Designing a minibinder for a PqqD family protein

How does a small protein grip a surface where greasy side chains, acidic groups and an exposed strand edge lie side by side? Covering nonpolar atoms is generally profitable, but polar groups that lose their water need new partners. This is the problem posed by our target, a PqqD family protein from a Rhodospirillaceae bacterium.

Target sequence: MSRYRRRPGINETPVEEELFLIAGDSGDIFHLDQLAMSIWRALEQPSSIAELSALFAEAFPDVDPGILTKDLAAAIETLLNGDLIEVCD

Starting binder, 68 residues: DPNLTKEEIIELYDESLEILREFPEEIRKTSGDFIVHYIKNEEFKRDLRALLKYYQELTRALEELQNQ

Folding the sequences together gives this model.
Amino acid sequence: MSRYRRRPGINETPVEEELFLIAGDSGDIFHLDQLAMSIWRALEQPSSIAELSALFAEAFPDVDPGILTKDLAAAIETLLNGDLIEVCD
Amino acid sequence: DPNLTKEEIIELYDESLEILREFPEEIRKTSGDFIVHYIKNEEFKRDLRALLKYYQELTRALEELQNQ
Repeated sequence: MSRYRRRPGINETPVEEELFLIAGDSGDIFHLDQLAMSIWRALEQPSSIAELSALFAEAFPDVDPGILTKDLAAAIETLLNGDLIEVCD
Repeated sequence: DPNLTKEEIIELYDESLEILREFPEEIRKTSGDFIVHYIKNEEFKRDLRALLKYYQELTRALEELQNQ
């Protein structure tokens, strides 16, 4: 089971309930909606998609778990492609 | 900035925040990405990076004033 963690050197600027990330090396900028910001914050601890899904299902009991897992997987893919997070283990 | 009054810092903070509130809608429209949006335009990215840095400085200055 793959786990993910934040890469070092990412600048974070919260603006209200959303977040901008700036990659330290490239200067690339990513904007995270409220759900994506929550995912980013949870990745302060290395986590798998399964672990994130369990955490967020407990935190958001009114959201369809299938939709939540799909959104988590999509967010993780985008963060990986942006070199904002990395696979660990 | 040592020459700025508290009221001037608040005004600049409010102005920068208003500008930043408009960006998420524009970003979402042009990105095509889901909930995490990469900003492609280099001139826009440069301006946004500068604005975000300025906003962080204003936020820090306001926090210092509130702690006095």

The binder meets the site with two helices and a short intervening strand, which pairs with a target strand. Nothing here is measured: all structures and effects on binding are computed predictions. Each design is made from, and compared with, the best one so far, called the reference. Mutations always refer to the binder.

Design 1. Problem: Binder R28 forms salt bridges with target E18 and D33, while binder L52 rests against target T13 and F20. What does R28Y/L52F do? Solution: The calculation disfavors it and finds no reliable placement for the binder. Lost charge pairing or crowding by the new rings could be responsible. The starting binder remains the reference.

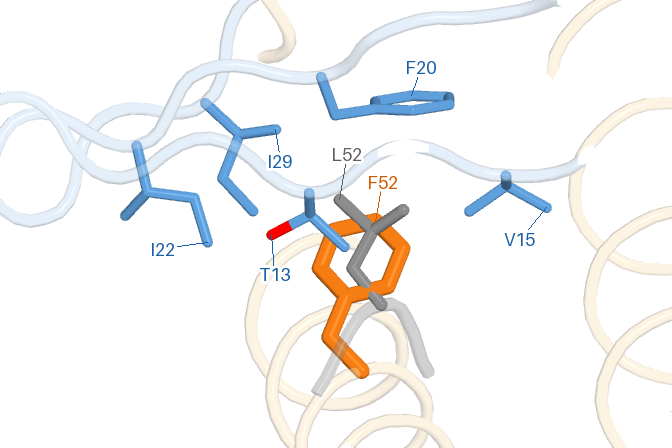
L52F near target T13, F20 and I22, with the old side chain gray, the new one orange and target residues blue. The close-ups each come from a single predicted structure, whose polar contacts are dashed; the text counts only contacts that most of the models share.

Design 2. Problem: On the binder's strand, Y38 lies against target D28 and F30 and hydrogen-bonds to D28. Its neighbor I39 touches target I29 and pairs with its backbone. How does Y38K/I39V fare? Solution: It is favored and becomes the reference. K38 still touches both partners and forms a salt bridge with target D28, while V39 preserves the contacts of I39. The new charge pair plausibly outweighs some packing lost elsewhere, although neither mutation is tested alone.

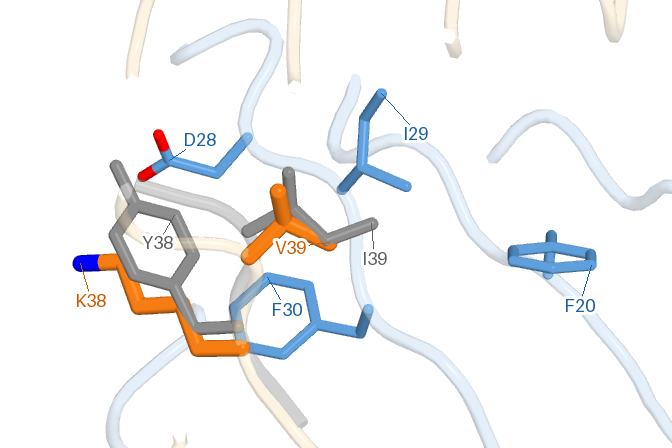
Y38K/I39V with target D28, I29 and F30.

Design 3. Problem: Binder I27, in the first helix, touches target H31, and binder K38 meets target D28 and F30. What follows from I27V/K38M? Solution: This pair is disfavored. M38 keeps the packing but cannot form the salt bridge, and the shorter V27 only grazes target H31. Binder I35 also loses contact with the target's helices, so the cost may be spread over several places.

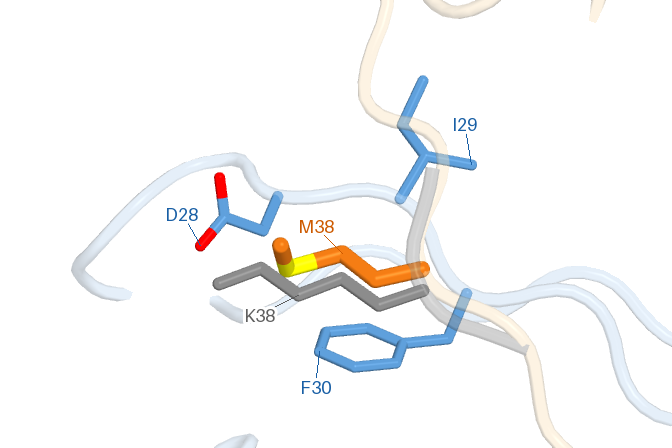
K38M beside target D28, I29 and F30.

Design 4. Problem: The binder's own D33, in a loop, just brushes target T78, while Y55 in its second helix covers target T13 and V15. What is predicted for D33V/Y55P? Solution: The calculation strongly disfavors it, and the complex is too uncertain to inspect. Proline is the likelier cause, since it removes an aromatic contact and lacks the backbone NH that a helix uses for hydrogen bonding.

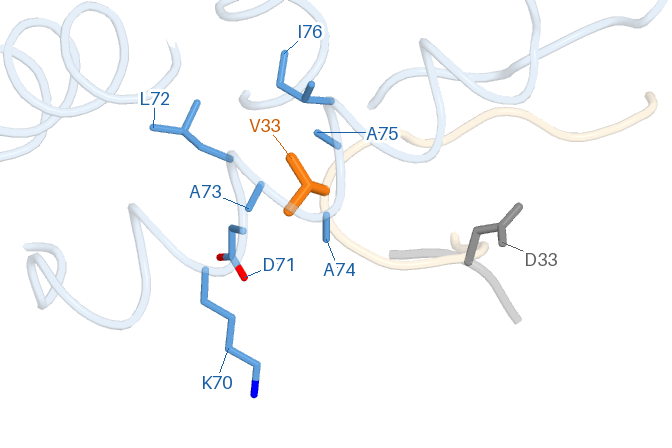
D33V laid onto the reference pose, near target D71, A74 and A75.

Design 5. Problem: Binder R21 forms a salt bridge with target E16. Binder loop residue I35 pairs with the backbone of target D33 and nestles among target D33, L35, A36 and A75. How does R21Y/I35K compare? Solution: It is disfavored. Y21 touches target E16 without charge pairing, and K35 keeps the backbone bond but gives up the packing. Both positions seem to surrender an interaction for little in return.

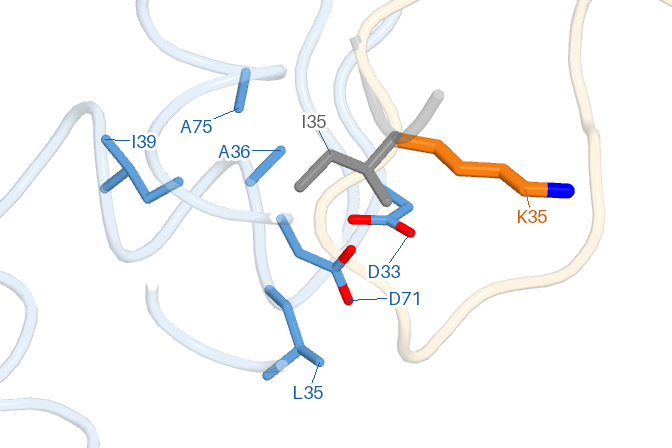
I35K among target D33, L35, A36, D71 and A75.

Design 6. Problem: Binder I27 contacts target H31. In the binder's second helix, K45 lies along target D28 and I29, forming a salt bridge with D28. What does I27L/K45S do? Solution: The calculation has no clear preference, so the reference stands. L27 maintains the histidine contact, while S45 scarcely reaches target I29. The lost salt bridge appears dispensable here, unless the leucine compensates for it.

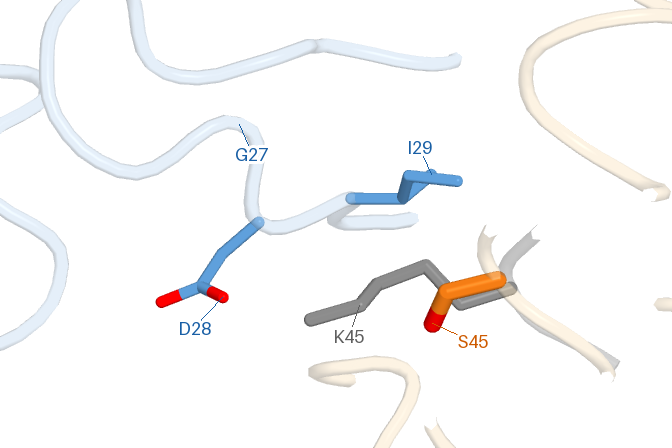
K45S opposite target G27, D28 and I29.

Design 7. Problem: From the binder's second helix, L48 presses on target F20 and I29, and L52 on target T13 and F20. What happens with L48H/L52F? Solution: The design is strongly disfavored, with no dependable bound arrangement. A polar histidine may suit this greasy patch poorly, and phenylalanine may be too bulky. L52F also appears in design 1, but its own effect is not isolated in either.

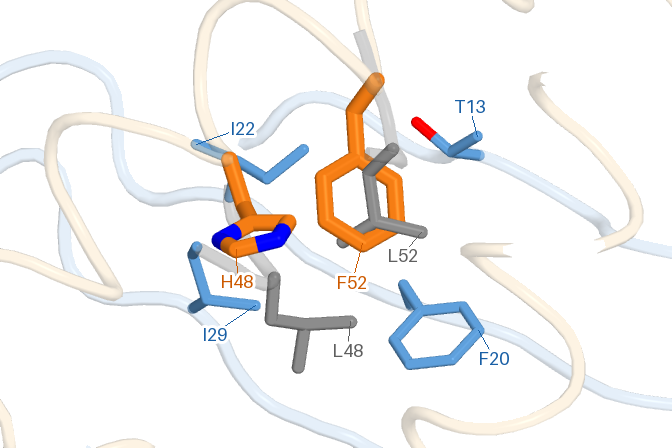
L48H/L52F with target T13, F20, I22 and I29.

Design 8. Problem: Binder loop residue F34 touches target D71, and binder L48 covers target F20 and I29. How is F34Y/L48K judged? Solution: The calculation strongly disfavors it and cannot place the binder with confidence. Putting a charge against nonpolar side chains is a likely penalty, though the added tyrosine hydroxyl may also matter.

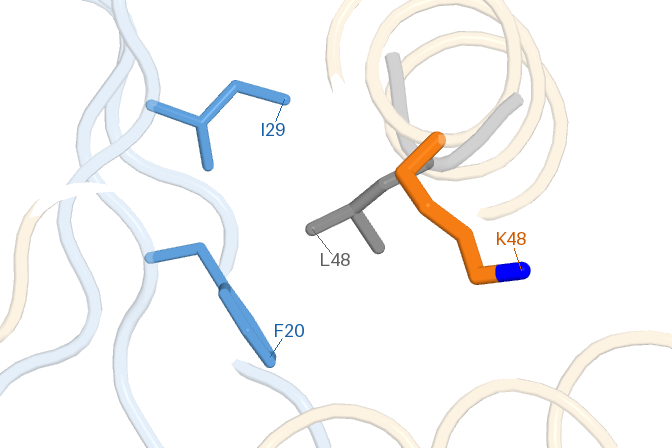
L48K facing target F20 and I29.

Design 9. Problem: Binder I35 sits among target D33, L35, A36 and A75. Binder Q56 hydrogen-bonds to target N11, T13 and the backbone of E12. What comes of I35A/Q56I? Solution: The pair is disfavored. A35 retains backbone pairing but touches only target D33, and I56 finds no lasting partner. Alanine is probably too short to reach the target's helices, and isoleucine has no polar group to replace glutamine's amide.

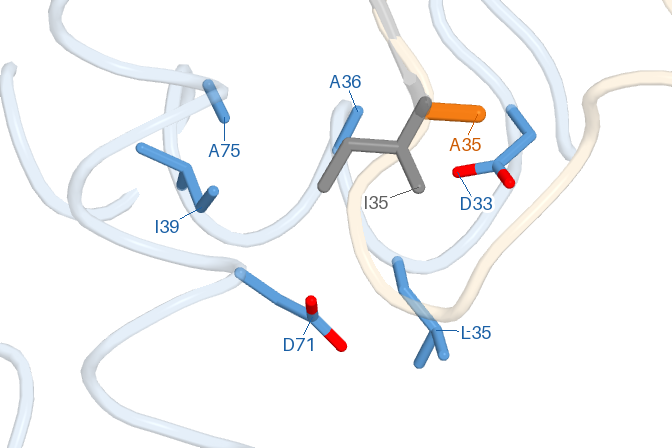
I35A near target D33, L35, A36 and A75.

Design 10. Problem: Binder K38 and K45 both form salt bridges with target D28, and they touch target F30 and I29, respectively. Where does K38L/K45R stand? Solution: It is strongly disfavored, and no trustworthy pose emerges. Because R45 conserves the charge, suspicion falls on L38. That would agree with design 3, although arginine's larger head could contribute.

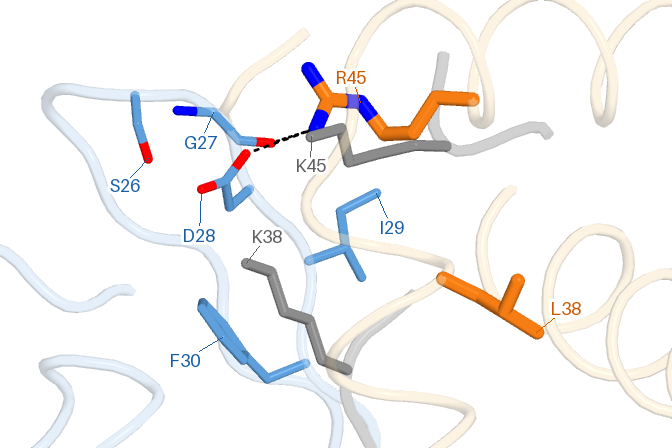
K38L/K45R around target D28, I29 and F30.

Design 11. Problem: Binder R28 pairs with the charge of target E18, while binder L48 lies on target F20 and I29. What is the effect of R28K/L48P? Solution: The calculation strongly disfavors the change and leaves the binding geometry unresolved. Lysine is a conservative substitute, whereas proline probably both distorts the second helix and removes its nonpolar contact.

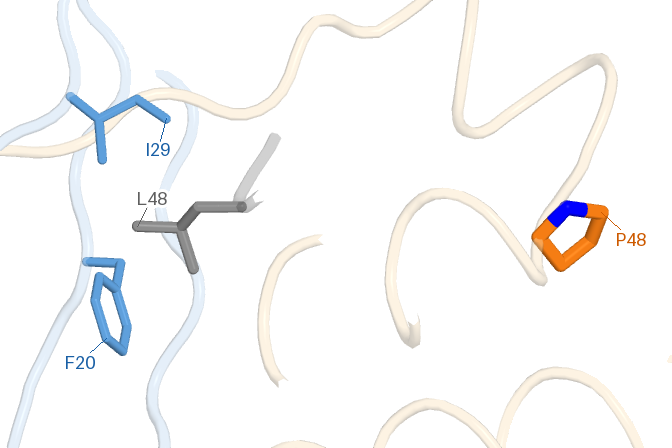
L48P laid onto the reference pose, beside target F20 and I29.

Design 12. Problem: Binder I35 contacts target D33, L35, A36 and A75, and binder H37 holds target H31 through backbone pairing alone. How does I35R/H37A fare? Solution: It is favored, and both mutations enter the reference. Backbone pairing survives at both positions. R35 lies against target L35 and forms salt bridges with target D33 and D71. Arginine seems to suit this spot by combining a nonpolar stem with a broad charged tip, although A37 may share the credit.

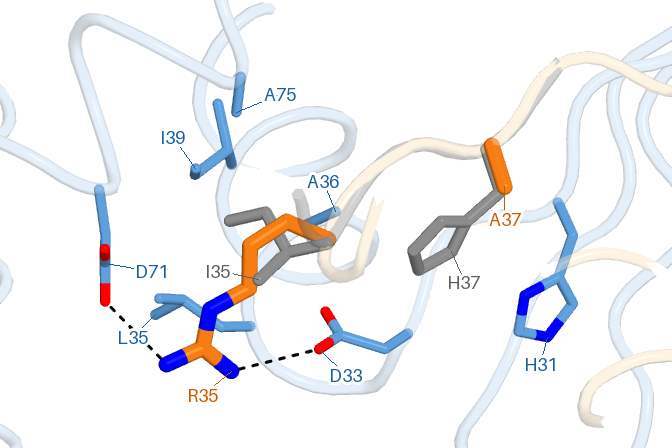
I35R/H37A with target H31, D33, L35 and D71.

Design 13. Problem: Binder I27 now only skims target F20 and H31, while binder R35 bridges target D33 and D71. What does I27P/R35E do? Solution: The result is strongly disfavored. P27 makes no persistent contact, and E35 loses both salt bridges while bringing a negative charge close to target D33. Repulsion and a disturbed first helix are both plausible causes.

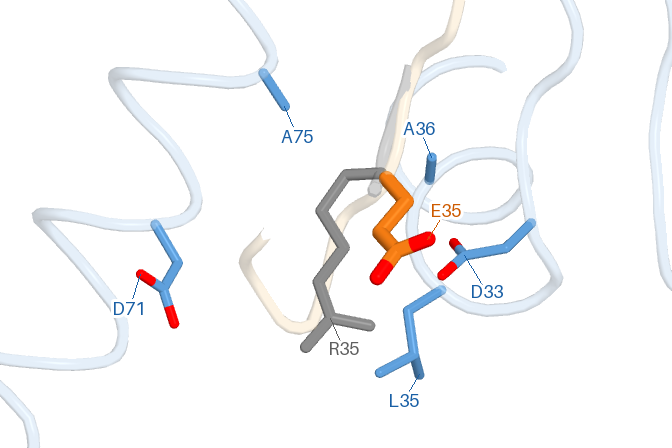
R35E near target D33, L35 and D71.

Design 14. Problem: Binder R35 pairs with target D33 and D71, and binder R49 hydrogen-bonds to the backbone of target G27. How does R35K/R49K compare? Solution: The calculation disfavors it. K49 keeps its hydrogen bond and adds contact with target I22 and I29. K35 keeps the packing but forms neither salt bridge, which suggests that arginine's reach and shape matter here as well as its charge.

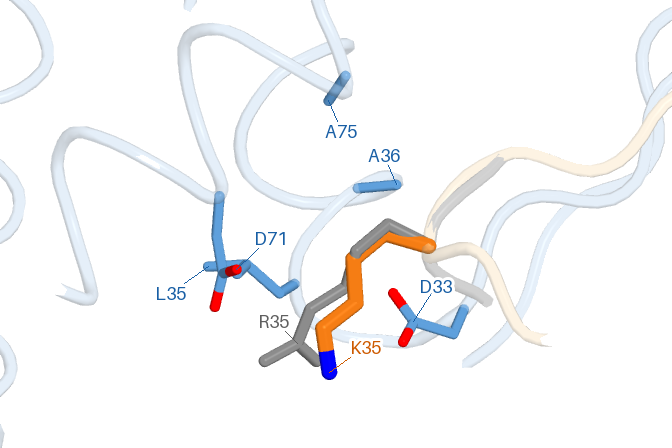
R35K beside target D33, L35 and D71.

Design 15. Problem: P24, in the binder's first helix, touches target F20 and H31, while binder loop residue N41 has no regular target partner. What is predicted for P24I/N41D? Solution: It is strongly favored and becomes the reference. I24 touches the same residues, binder I27 now settles against target F20, and D41 has no steady partner either. Isoleucine may fit the rings better or let the helix adjust. The small contact changes do not fully explain so large a gain, and D41 could act indirectly.

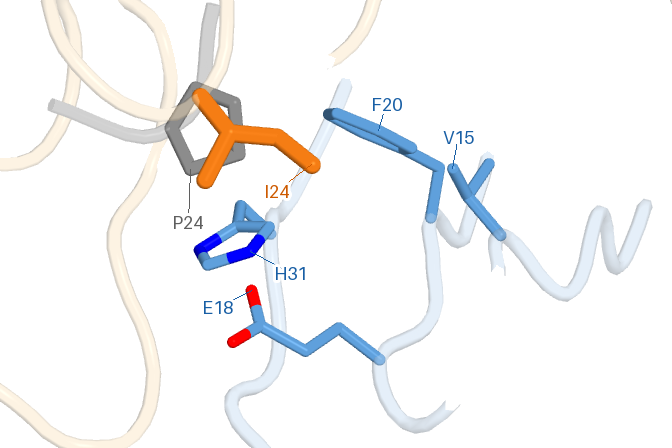
P24I with target V15, E18, F20 and H31.

Design 16. Problem: Binder strand residue V36 occupies a pocket lined by target F30, L32, A75, T78 and L79. Binder K45 pairs with target D28 and touches target I29. What follows from V36L/K45E? Solution: The calculation strongly disfavors it. L36 stays in the pocket, trading target A75 for A36, while E45 sits near the like charge of target D28. Repulsion could explain the contrast with the neutral serine of design 6, but leucine may also strain the fit.

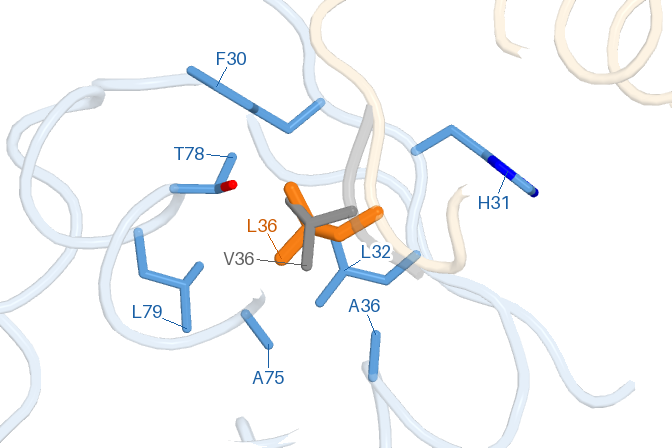
V36L among target F30, L32, A36, A75, T78 and L79.

Design 17. Problem: Binder L52 rests on target T13 and F20, whereas binder L58 makes no sustained target contact. What happens with L52I/L58A? Solution: It is neither favored nor disfavored, and the reference is kept. I52 holds both partners and adds target I22, while binder Q56 loses its bond to the backbone of target E12. These changes may cancel. A58 remains out of contact.

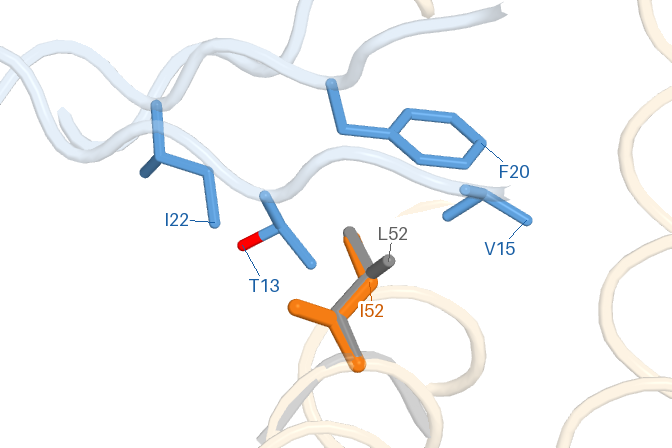
L52I near target T13, F20 and I22.

Design 18. Problem: Binder L52 again starts on target T13 and F20, and binder E57 has no stable target partner. How does L52I/E57G fare? Solution: The calculation rates it about level with the reference, which stays. I52 again gains target I22 as binder Q56 loses the same bond, and G57 does not engage the target. The repeat suggests that position 52 tolerates either leucine or isoleucine.

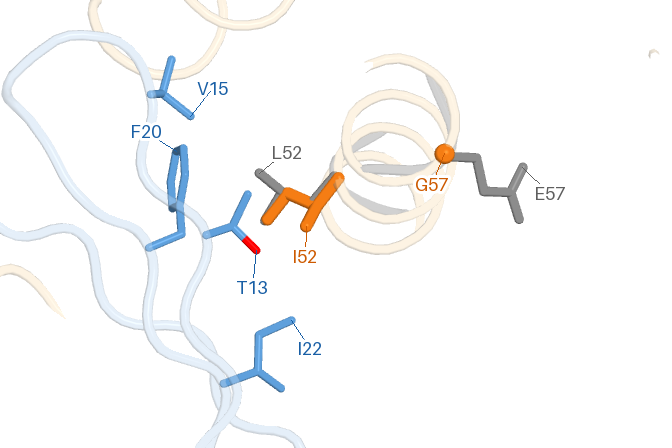
L52I/E57G with target T13, V15, F20 and I22.

The best binder overall is design 15, which carries P24I/I35R/H37A/Y38K/I39V/N41D. The calculation strongly favors it over the start and predicts its interface with confidence.

Final sequence: DPNLTKEEIIELYDESLEILREFIEEIRKTSGDFRVAKVKDEEFKRDLRALLKYYQELTRALEELQNQ

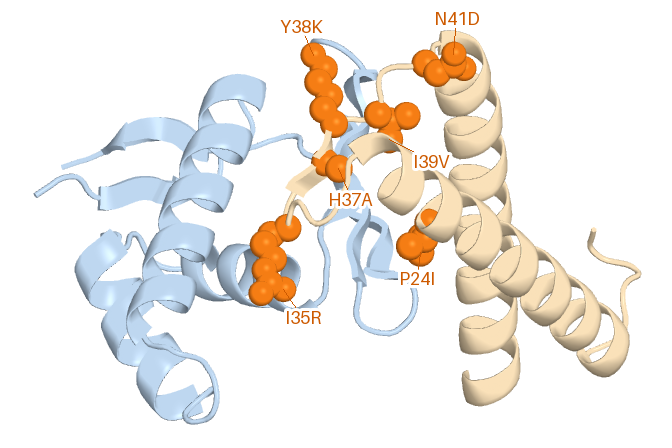
The whole final complex, with the target pale blue, the binder pale orange and side chains that differ from the start as orange spheres.

What does this target want from a binder? Because the mutations come in pairs, preferences at single positions are inferences. The predictions favor backbone pairing from binder positions 35, 37 and 39 to target D33, H31 and I29, with alanine sufficient at 37 and valine at 39. Along this segment they favor arginine at 35 to span target D33 and D71, valine at 36 in the nonpolar pocket, and lysine at 38 beside target D28.

On the binder's helices, the predictions favor aliphatic side chains around target F20: isoleucine at 24, isoleucine or perhaps leucine at 27, leucine at 48, and either at 52. At the rim, the best design keeps R21 and R28 opposite target E16 and E18, Y55 over target T13 and V15, and Q56 for hydrogen bonds. The calculated results argue against acidic residues at binder positions 35 and 45, polar or charged residues at 48, probably phenylalanine at 52, and new prolines in either helix.